The surface covered by the binder was a stretch of β-strands and connecting loops on a NUMOD4 domain-containing protein from Thermoactinomyces. It was rich in arginine, with tyrosines, isoleucines and threonines set among the charged side chains. The binder was a helical minibinder of 63 residues. All structures and binding effects described here were computed, and none was measured.

Target sequence: MIDRQLLERWEPVKGYEGLYSISNYGRIRREQRVIINIRGNRQVIPEKILRPYYRRGWGKQITLRDRNGKVRTHLVDVLYRKHF

Starting binder sequence: GDMARSFMKQAEEVDNEDDYEDFIDAVRELAKEMKEEDPEEARKLIRILKRVLKKYKEFLSSQ

Here is the predicted structure of the unmutated complex.
């Protein structure tokens, strides 16, 4: 039986499906996406592990943008508990 | 403080439009949230935001 803590598993972040994923290690990944840049050209933006920022008294936070362009700040621990 | 210094170092690694916009969004939202809690740190974040916006404008001009 493989120890689940040794294997990193990824789940889509609820409300951000296709845009961000969260792992059982508490990491947030921005998924690869294609945009039309300011010059009007297609640009592939690679997936990227996001770097949370620490806020004293609150813990680690991260900012996500949904598909409608709405930007919200999330506590990483709260996101984690919603998925794991 | 240490948070502002960390953001400035991260800003130096940004090299595409999407990453610039994500970084700007994050600093702006954090500054807004910190205005009541730690106004001095919020002011530092706003200064970072202004510098990153200038850097972004220069990036767009160089493309």
């Amino acid at each position: 039986m493989i120890d689940r803590q040794l294997l990193e598993r990824w789940e889509p972040v609820k409300g951000y499906e296709g845009l961000y994923s969260i792992s059982n290690y508490g990491r947030i990944r921005r998924e690869q996406r294609v945009i039309i840049n300011i010059r009007g050209n297609r640009q592939v933006i690679p997936e990227k592990i996001l770097r949370p920022y620490y806020r004293r008294g609150w813990g680690k936070q991260i900012t996500l943008r949904d598909r409608n362009g709405k930007v919200r700040t999330h506590l990483v621990d709260v996101l984690y508990r919603k998925h794991f | 403080g240490d948070m502002a210094r960390s953001f400035m170092k991260q800003a130096e690694e940004v090299d595409n439009e999407d990453d610039y916009e994500d970084f700007i969004d994050a600093v702006r939202e954090l500054a807004k949230e910190m205005k009541e809690e730690d106004p001095e740190e919020a002011r530092k974040l706003i200064r970072i935001l202004k510098r990153v916006l200038k850097k972004y404008k220069e990036f767009l001009s160089s493309q």

The starting design could not be placed on the target with confidence. It served as the first reference, the design against which each trial was compared until a better one replaced it.

Trial 1, F7Y, was predicted to leave binding about the same. The mutation added a hydroxyl group to an aromatic ring in the binder's first helix. Neither version had a reliable binding mode, so no contacts could be compared, and F7 stayed.

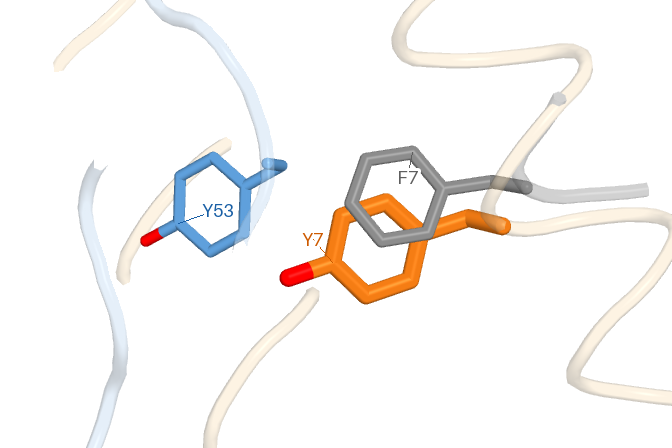
F7Y beside target Y53, with the old side chain in gray, the new one in orange and target residues in blue. These views use one predicted model apiece and draw its polar contacts as dashes; only those that persist from model to model count as bonds in the text.

In trial 2, E13K likewise made no appreciable difference to predicted binding. It reversed a charge farther along the first helix, but the binder's placement remained uncertain, so the result said little about which charge suited this position. The starting design remained the reference.

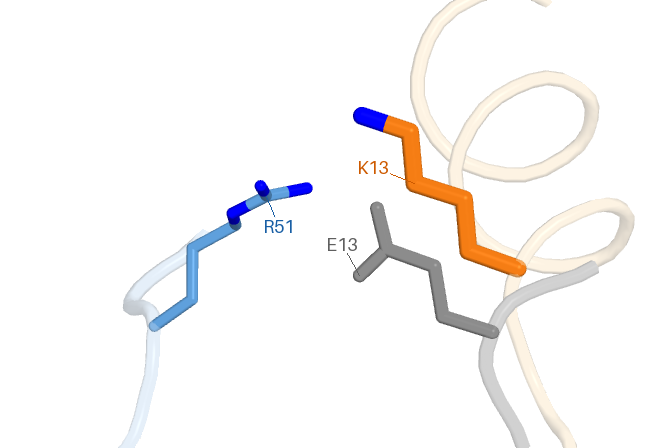
E13K shown with target R51.

Trial 3, Q10M+L30M, was predicted to improve binding. The binder now took up a defined position, with M10 in the first helix resting against target R51, and M30 in the second lying against target Y53, R55 and T73. Methionine is flexible and nonpolar, and may have adapted well to the tyrosine ring and the hydrocarbon portions of the arginines. Neither mutation was tested alone, so the credit belonged to the pair, and both entered the new reference.

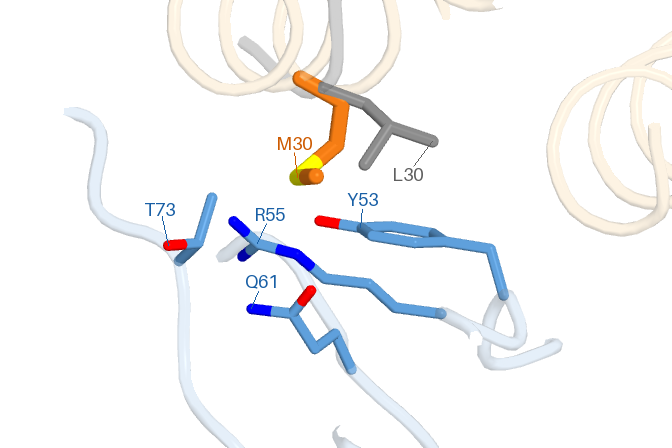
L30M among target Y53, R55, Q61 and T73.

The A26V variant of trial 4 was predicted to bind more weakly. In the reference, A26 of the binder's second helix sat against target T63; with valine there, the complex was no longer well defined. A branched side chain probably needed more room than this close approach allowed, and alanine was retained.

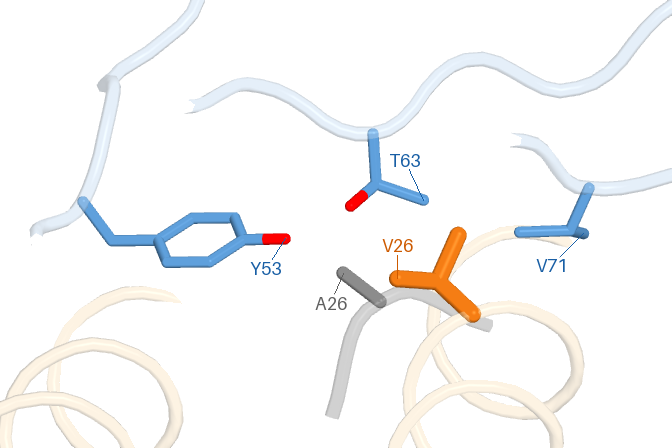
A26V near target Y53, T63 and V71.

Trial 5 combined D22I+E37M and was predicted to impair binding severely. Binder D22, in the second helix, had formed salt bridges with target R30 and R65, while E37, in the following loop, had paired with target R55. The nonpolar replacements could not offset those positive charges, which plausibly explained why no dependable binding mode remained. The share of each mutation was unknown, and both were discarded.

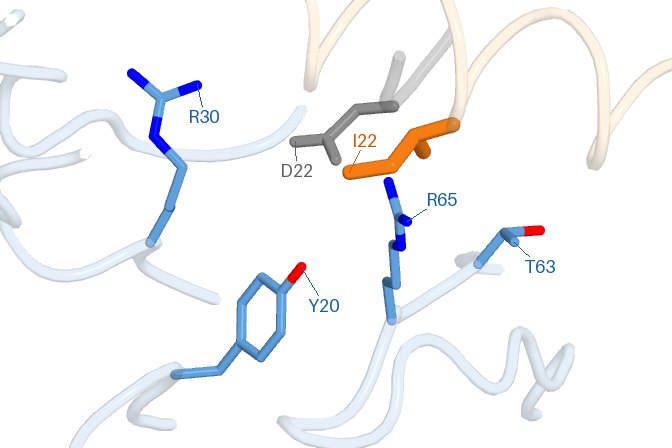
D22I with target Y20, R30, T63 and R65.

With D18E, in trial 6, the binder was predicted to bind much more tightly. D18, near the start of the second helix, had formed salt bridges with target R30 and R33 and touched I45. Glutamate lay against those same target residues, but its salt bridges were to R33 and R65. The extra methylene apparently carried the charge to a better position within the arginine cluster. In the first helix, binder M3 also gained contact with target Y54, and S6 hydrogen-bonded to that residue's backbone. This variant became the reference.

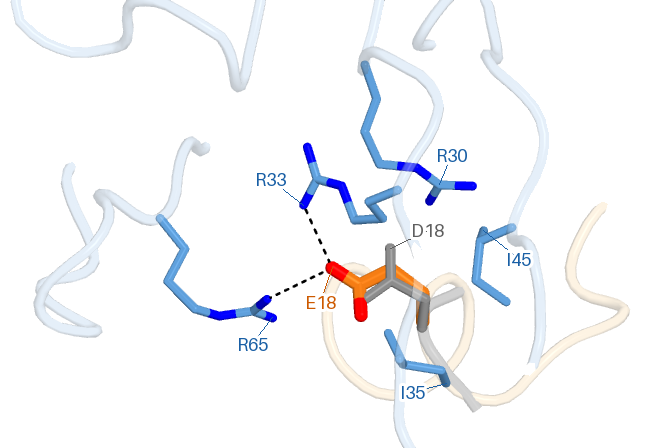
D18E among target R30, R33, I35, I45 and R65.

Trial 7 made the same substitution a turn along the helix, D22E, and was predicted to weaken binding greatly. The glutamate kept the salt bridge to target R30 but lost the one to R65. Binder E29 and E33 gained contact with target V71 and T73, respectively, while M3 lost target Y53 and Y54, and S6 lost Y53. In this background the longer side chain may have shifted the binder at the expense of its first helix. Aspartate was kept.

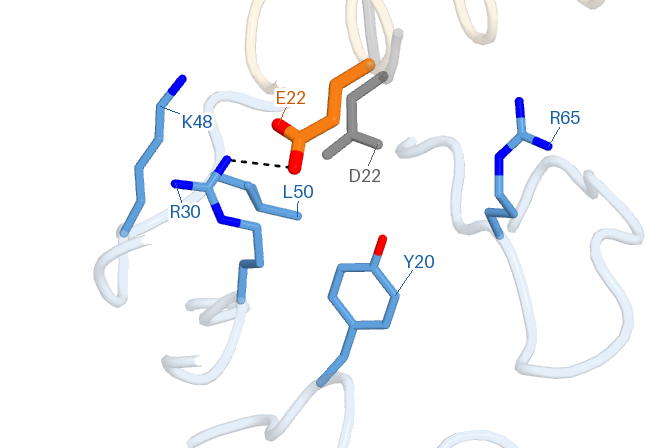
D22E with target Y20, R30, K48, L50 and R65.

Trial 8, E21R+M30V, was also predicted to bind far more weakly. Binder E21 had made a backbone hydrogen bond with target R65, whereas arginine put a like charge close to that residue. At binder position 30, the shorter valine still touched target Y53 but no longer reached R55. The first helix lost its contacts with target Y54 as well. Repulsion and reduced packing were both plausible causes, the trial could not separate them, and neither mutation was kept.

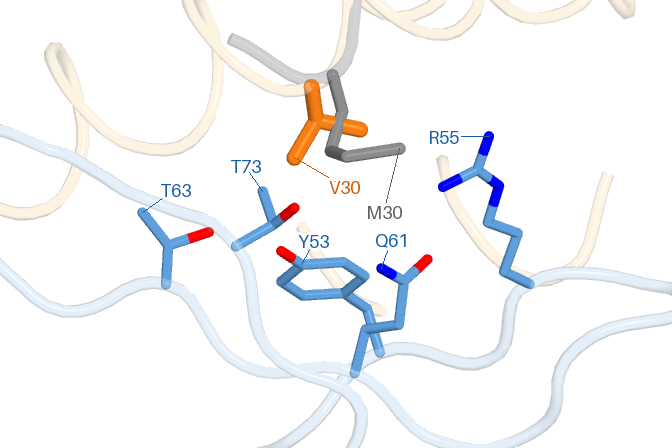
M30V beside target Y53, R55, Q61, T63 and T73.

In trial 9, E18K was predicted to impair binding heavily. Lysine replaced the glutamate that had bridged target R33 and R65, and the binder could no longer be positioned reliably. A positive charge facing clustered arginines would be expected to repel them, so length alone was evidently not enough here. E18 stayed.

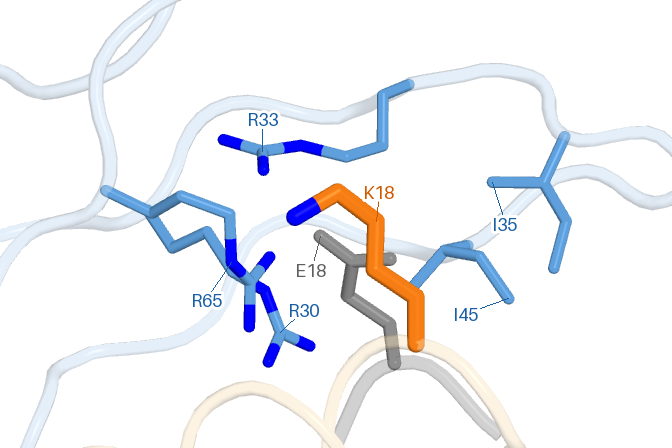
E18K, laid onto the earlier design's pose, with target R30, R33, I35, I45 and R65.

The D15E mutation of trial 10 was predicted to tighten binding. This residue lay in the loop between the binder's first and second helices and made no persistent contact with the target in either form. Binder E29 gained contact with target V71, but that had also happened in weaker variants, so the contacts did not explain the improvement. D15E was carried into the new reference.

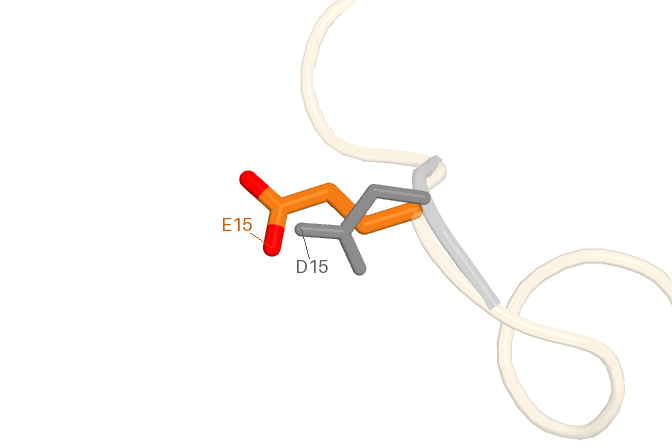
D15E, with no target residue close enough to be drawn.

Trial 11, M3D+E13W, was predicted to bind much more weakly. Binder M3 had lain along target Y53, Y54 and R55; aspartate gave up that packing for a hydrogen bond to the backbone of target R56. Tryptophan at binder position 13 preserved the backbone hydrogen bond to target K48 and the contact with R51, but could not form glutamate's salt bridge to R51. Binder K9 also lost contact with that arginine. Either mutation could have been costly, and both were dropped.

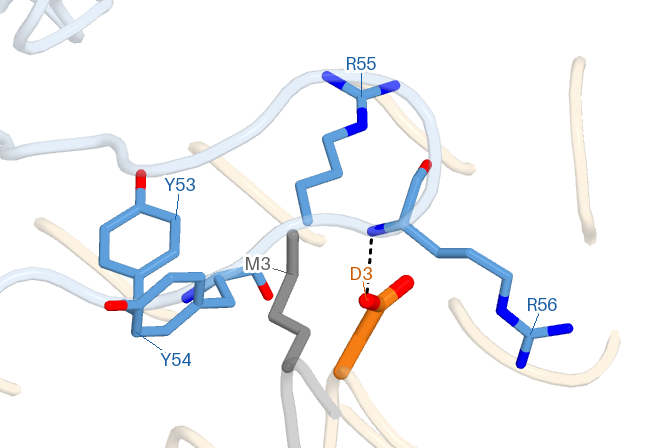
M3D alongside target Y53, Y54, R55 and R56.

For E17P, in trial 12, predicted binding was essentially unchanged. Proline, which is often tolerated at the start of a helix, maintained the contact with target I35 but lost glutamate's hydrogen bond to the backbone of I38. Binder E18 gained contact with target I35 while losing its contact with R30 and its salt bridge to R65. These interactions therefore seemed individually dispensable, or compensated, and the reference stood.

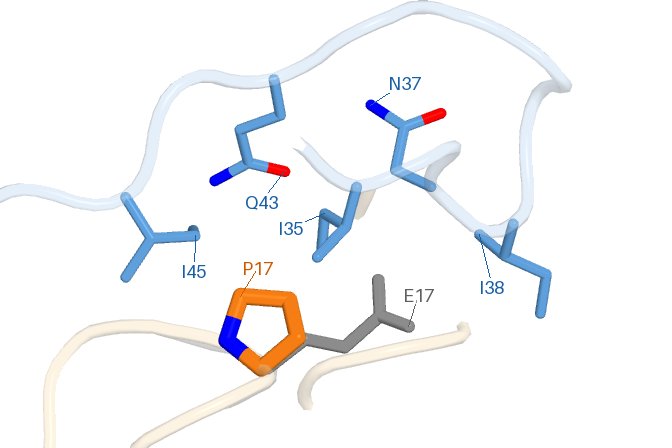
E17P near target I35, N37, I38, Q43 and I45.

Trial 13, N16D, was predicted to impair binding sharply. The binder's loop residue still touched target I45 and even acquired a salt bridge to R30, while neighbouring E17 lost its hydrogen bond to target I38. That bond had been lost without penalty in the preceding trial, so the contacts offered no clear explanation. Another negative charge may have been unfavorable in the already acidic run from binder E15 to D19. Asparagine was retained.

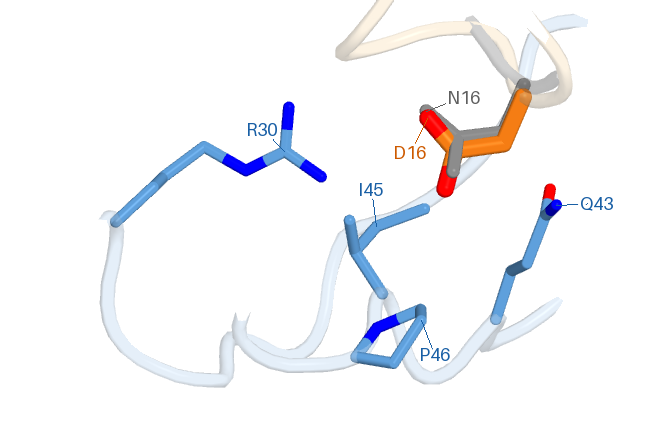
N16D with target R30, Q43, I45 and P46.

In trial 14, S6Q+N16D was predicted to bind more weakly than the reference. Binder Q6 kept serine's hydrogen bond to the backbone of target Y54, but rested against Y54 instead of Y53. D16 again paired with target R30 and touched I45. The loss was smaller than with N16D alone, suggesting that glutamine partly offset it, though not enough for the pair to be adopted.

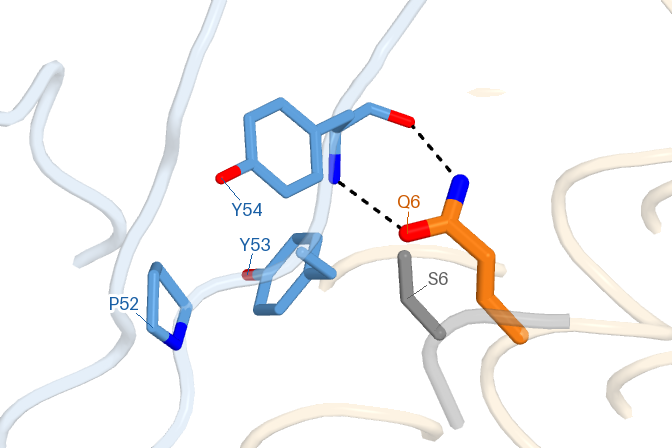
S6Q beside target P52, Y53 and Y54.

Trial 15 introduced M3Q alone and was predicted to weaken binding. Glutamine is close to methionine in length, yet it only grazed target Y54, R55 and R56, where methionine had settled against Y53, Y54 and R55. Binder D22 also lost its salt bridge to target R65, although E21 gained one. Together with the variant containing M3D, this suggested that the site preferred a nonpolar side chain. M3 stayed.

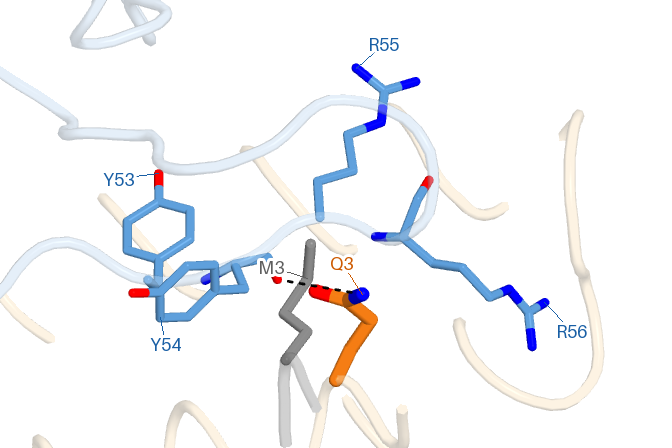
M3Q alongside target Y53, Y54, R55 and R56.

S6Q by itself, in trial 16, was predicted to bind about as tightly as the reference. Glutamine preserved the hydrogen bond to the backbone of target Y54 and touched both Y53 and Y54. Gains elsewhere, including binder M10 against target Y53, came with losses such as binder M3 against Y54. The mutation was not kept, but its neutrality pointed to N16D as the liability in trial 14.

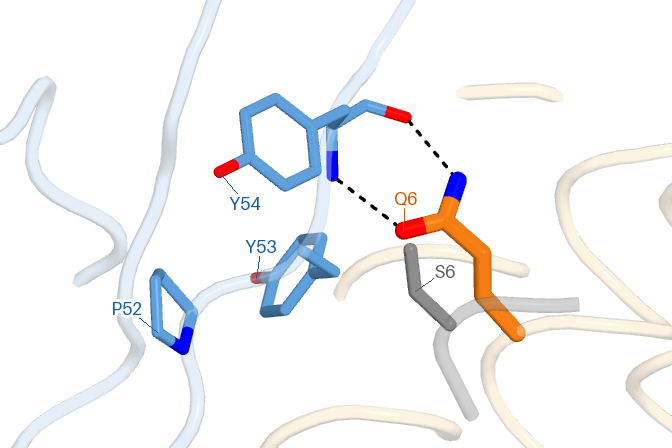
S6Q shown with target P52, Y53 and Y54.

Trial 17, D22R, was predicted to impair binding drastically. Arginine took the place of the binder aspartate that had bridged target R30 and R65, and no trustworthy binding mode was left. As at binder position 18, the likely cause was the exchange of attraction for repulsion, and the mutation was rejected.

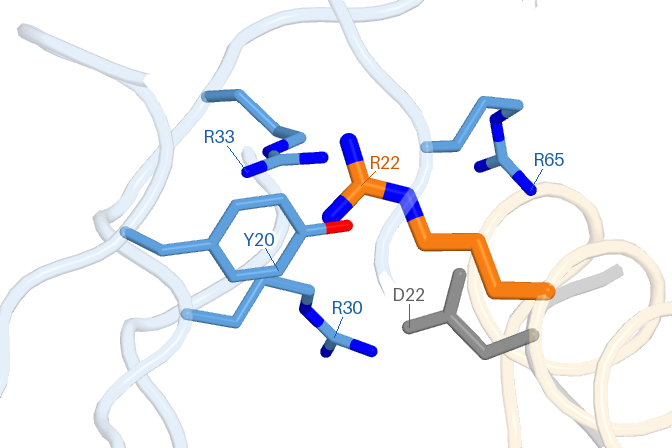
D22R, laid onto the earlier design's pose, with target Y20, R30, R33 and R65.

Trial 18 repeated D22E, now on the reference containing D15E, and predicted binding hardly changed. Glutamate again kept the salt bridge to target R30 and lost that to R65, so this loss alone could not account for the large penalty in trial 7. This time it also touched target L50, and binder M3 and S6 held their contacts with the target tyrosines. Tolerance of the longer acid thus appeared to depend on the background. D22 remained in the reference.

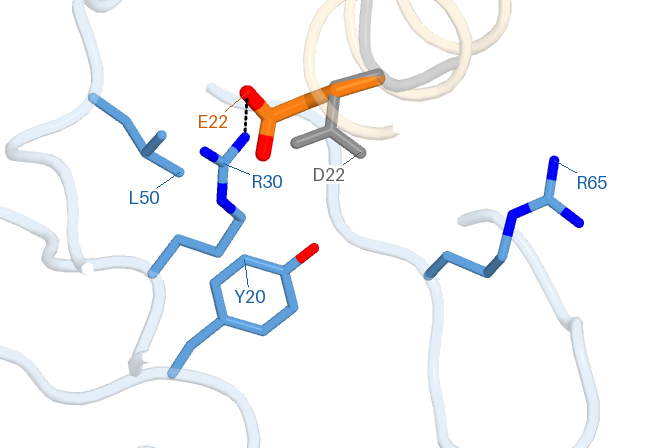
D22E among target Y20, R30, L50 and R65.

In trial 19, D2S+E18D was predicted to bind more weakly. Binder D2 had only brushed target Y54, and serine made no lasting contact. Aspartate at binder position 18 returned to bridging target R30 and R33, without reaching R65. Binder M3 lost target Y53 and Y54, and S6 lost its hydrogen bond to Y54. This largely mirrored trial 6 and suggested that E18D was responsible, although a contribution from D2S could not be excluded. Neither was kept.

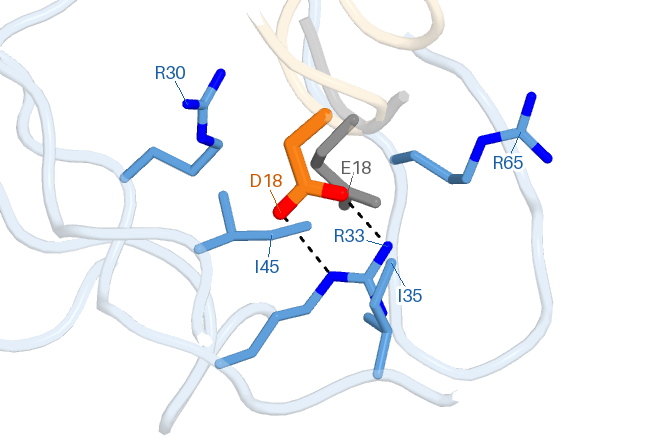
E18D with target R30, R33, I35, I45 and R65.

The best design overall was therefore the reference established in trial 10, carrying Q10M+D15E+D18E+L30M. It had a confidently modelled interface and was predicted to bind far more tightly than the starting design.

Final binder sequence: GDMARSFMKMAEEVENEEDYEDFIDAVREMAKEMKEEDPEEARKLIRILKRVLKKYKEFLSSQ

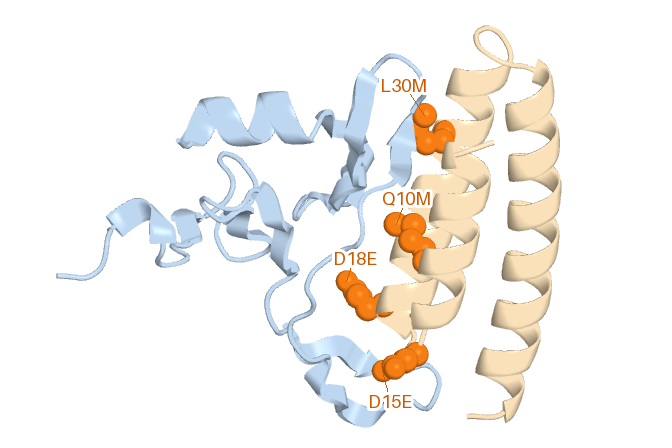
The final complex, with the target in pale blue, the binder in pale orange and the side chains that differ from the start as orange spheres.

Taken together, the predictions favored an acidic second helix facing the target's basic residues. Binder E18 paired with target R33 and R65, and D22 with R30 and R65. Glutamate was preferred at position 18, while aspartate was the safer choice at 22. In the final model, binder D19 also paired with target R30 and K48, D25 with R65, E13 with R51, and E33 and E37 with R55, although their contributions to that interface were not isolated.

The predictions also favored flexible nonpolar side chains around target R51 and the segment from Y53 to R55: methionine at binder position 3 and, as a pair, at 10 and 30. Position 6 accepted serine or glutamine, each hydrogen-bonding to the backbone of target Y54, and position 26 did better with a small alanine against target T63. In the binder's loop, glutamate at 15 and asparagine at 16 were preferred for reasons the contacts left open. The changes to avoid were positive charges facing the arginine cluster, polar replacements for M3, added bulk at position 26, and aspartate at position 16, where even a new salt bridge came with weaker predicted binding.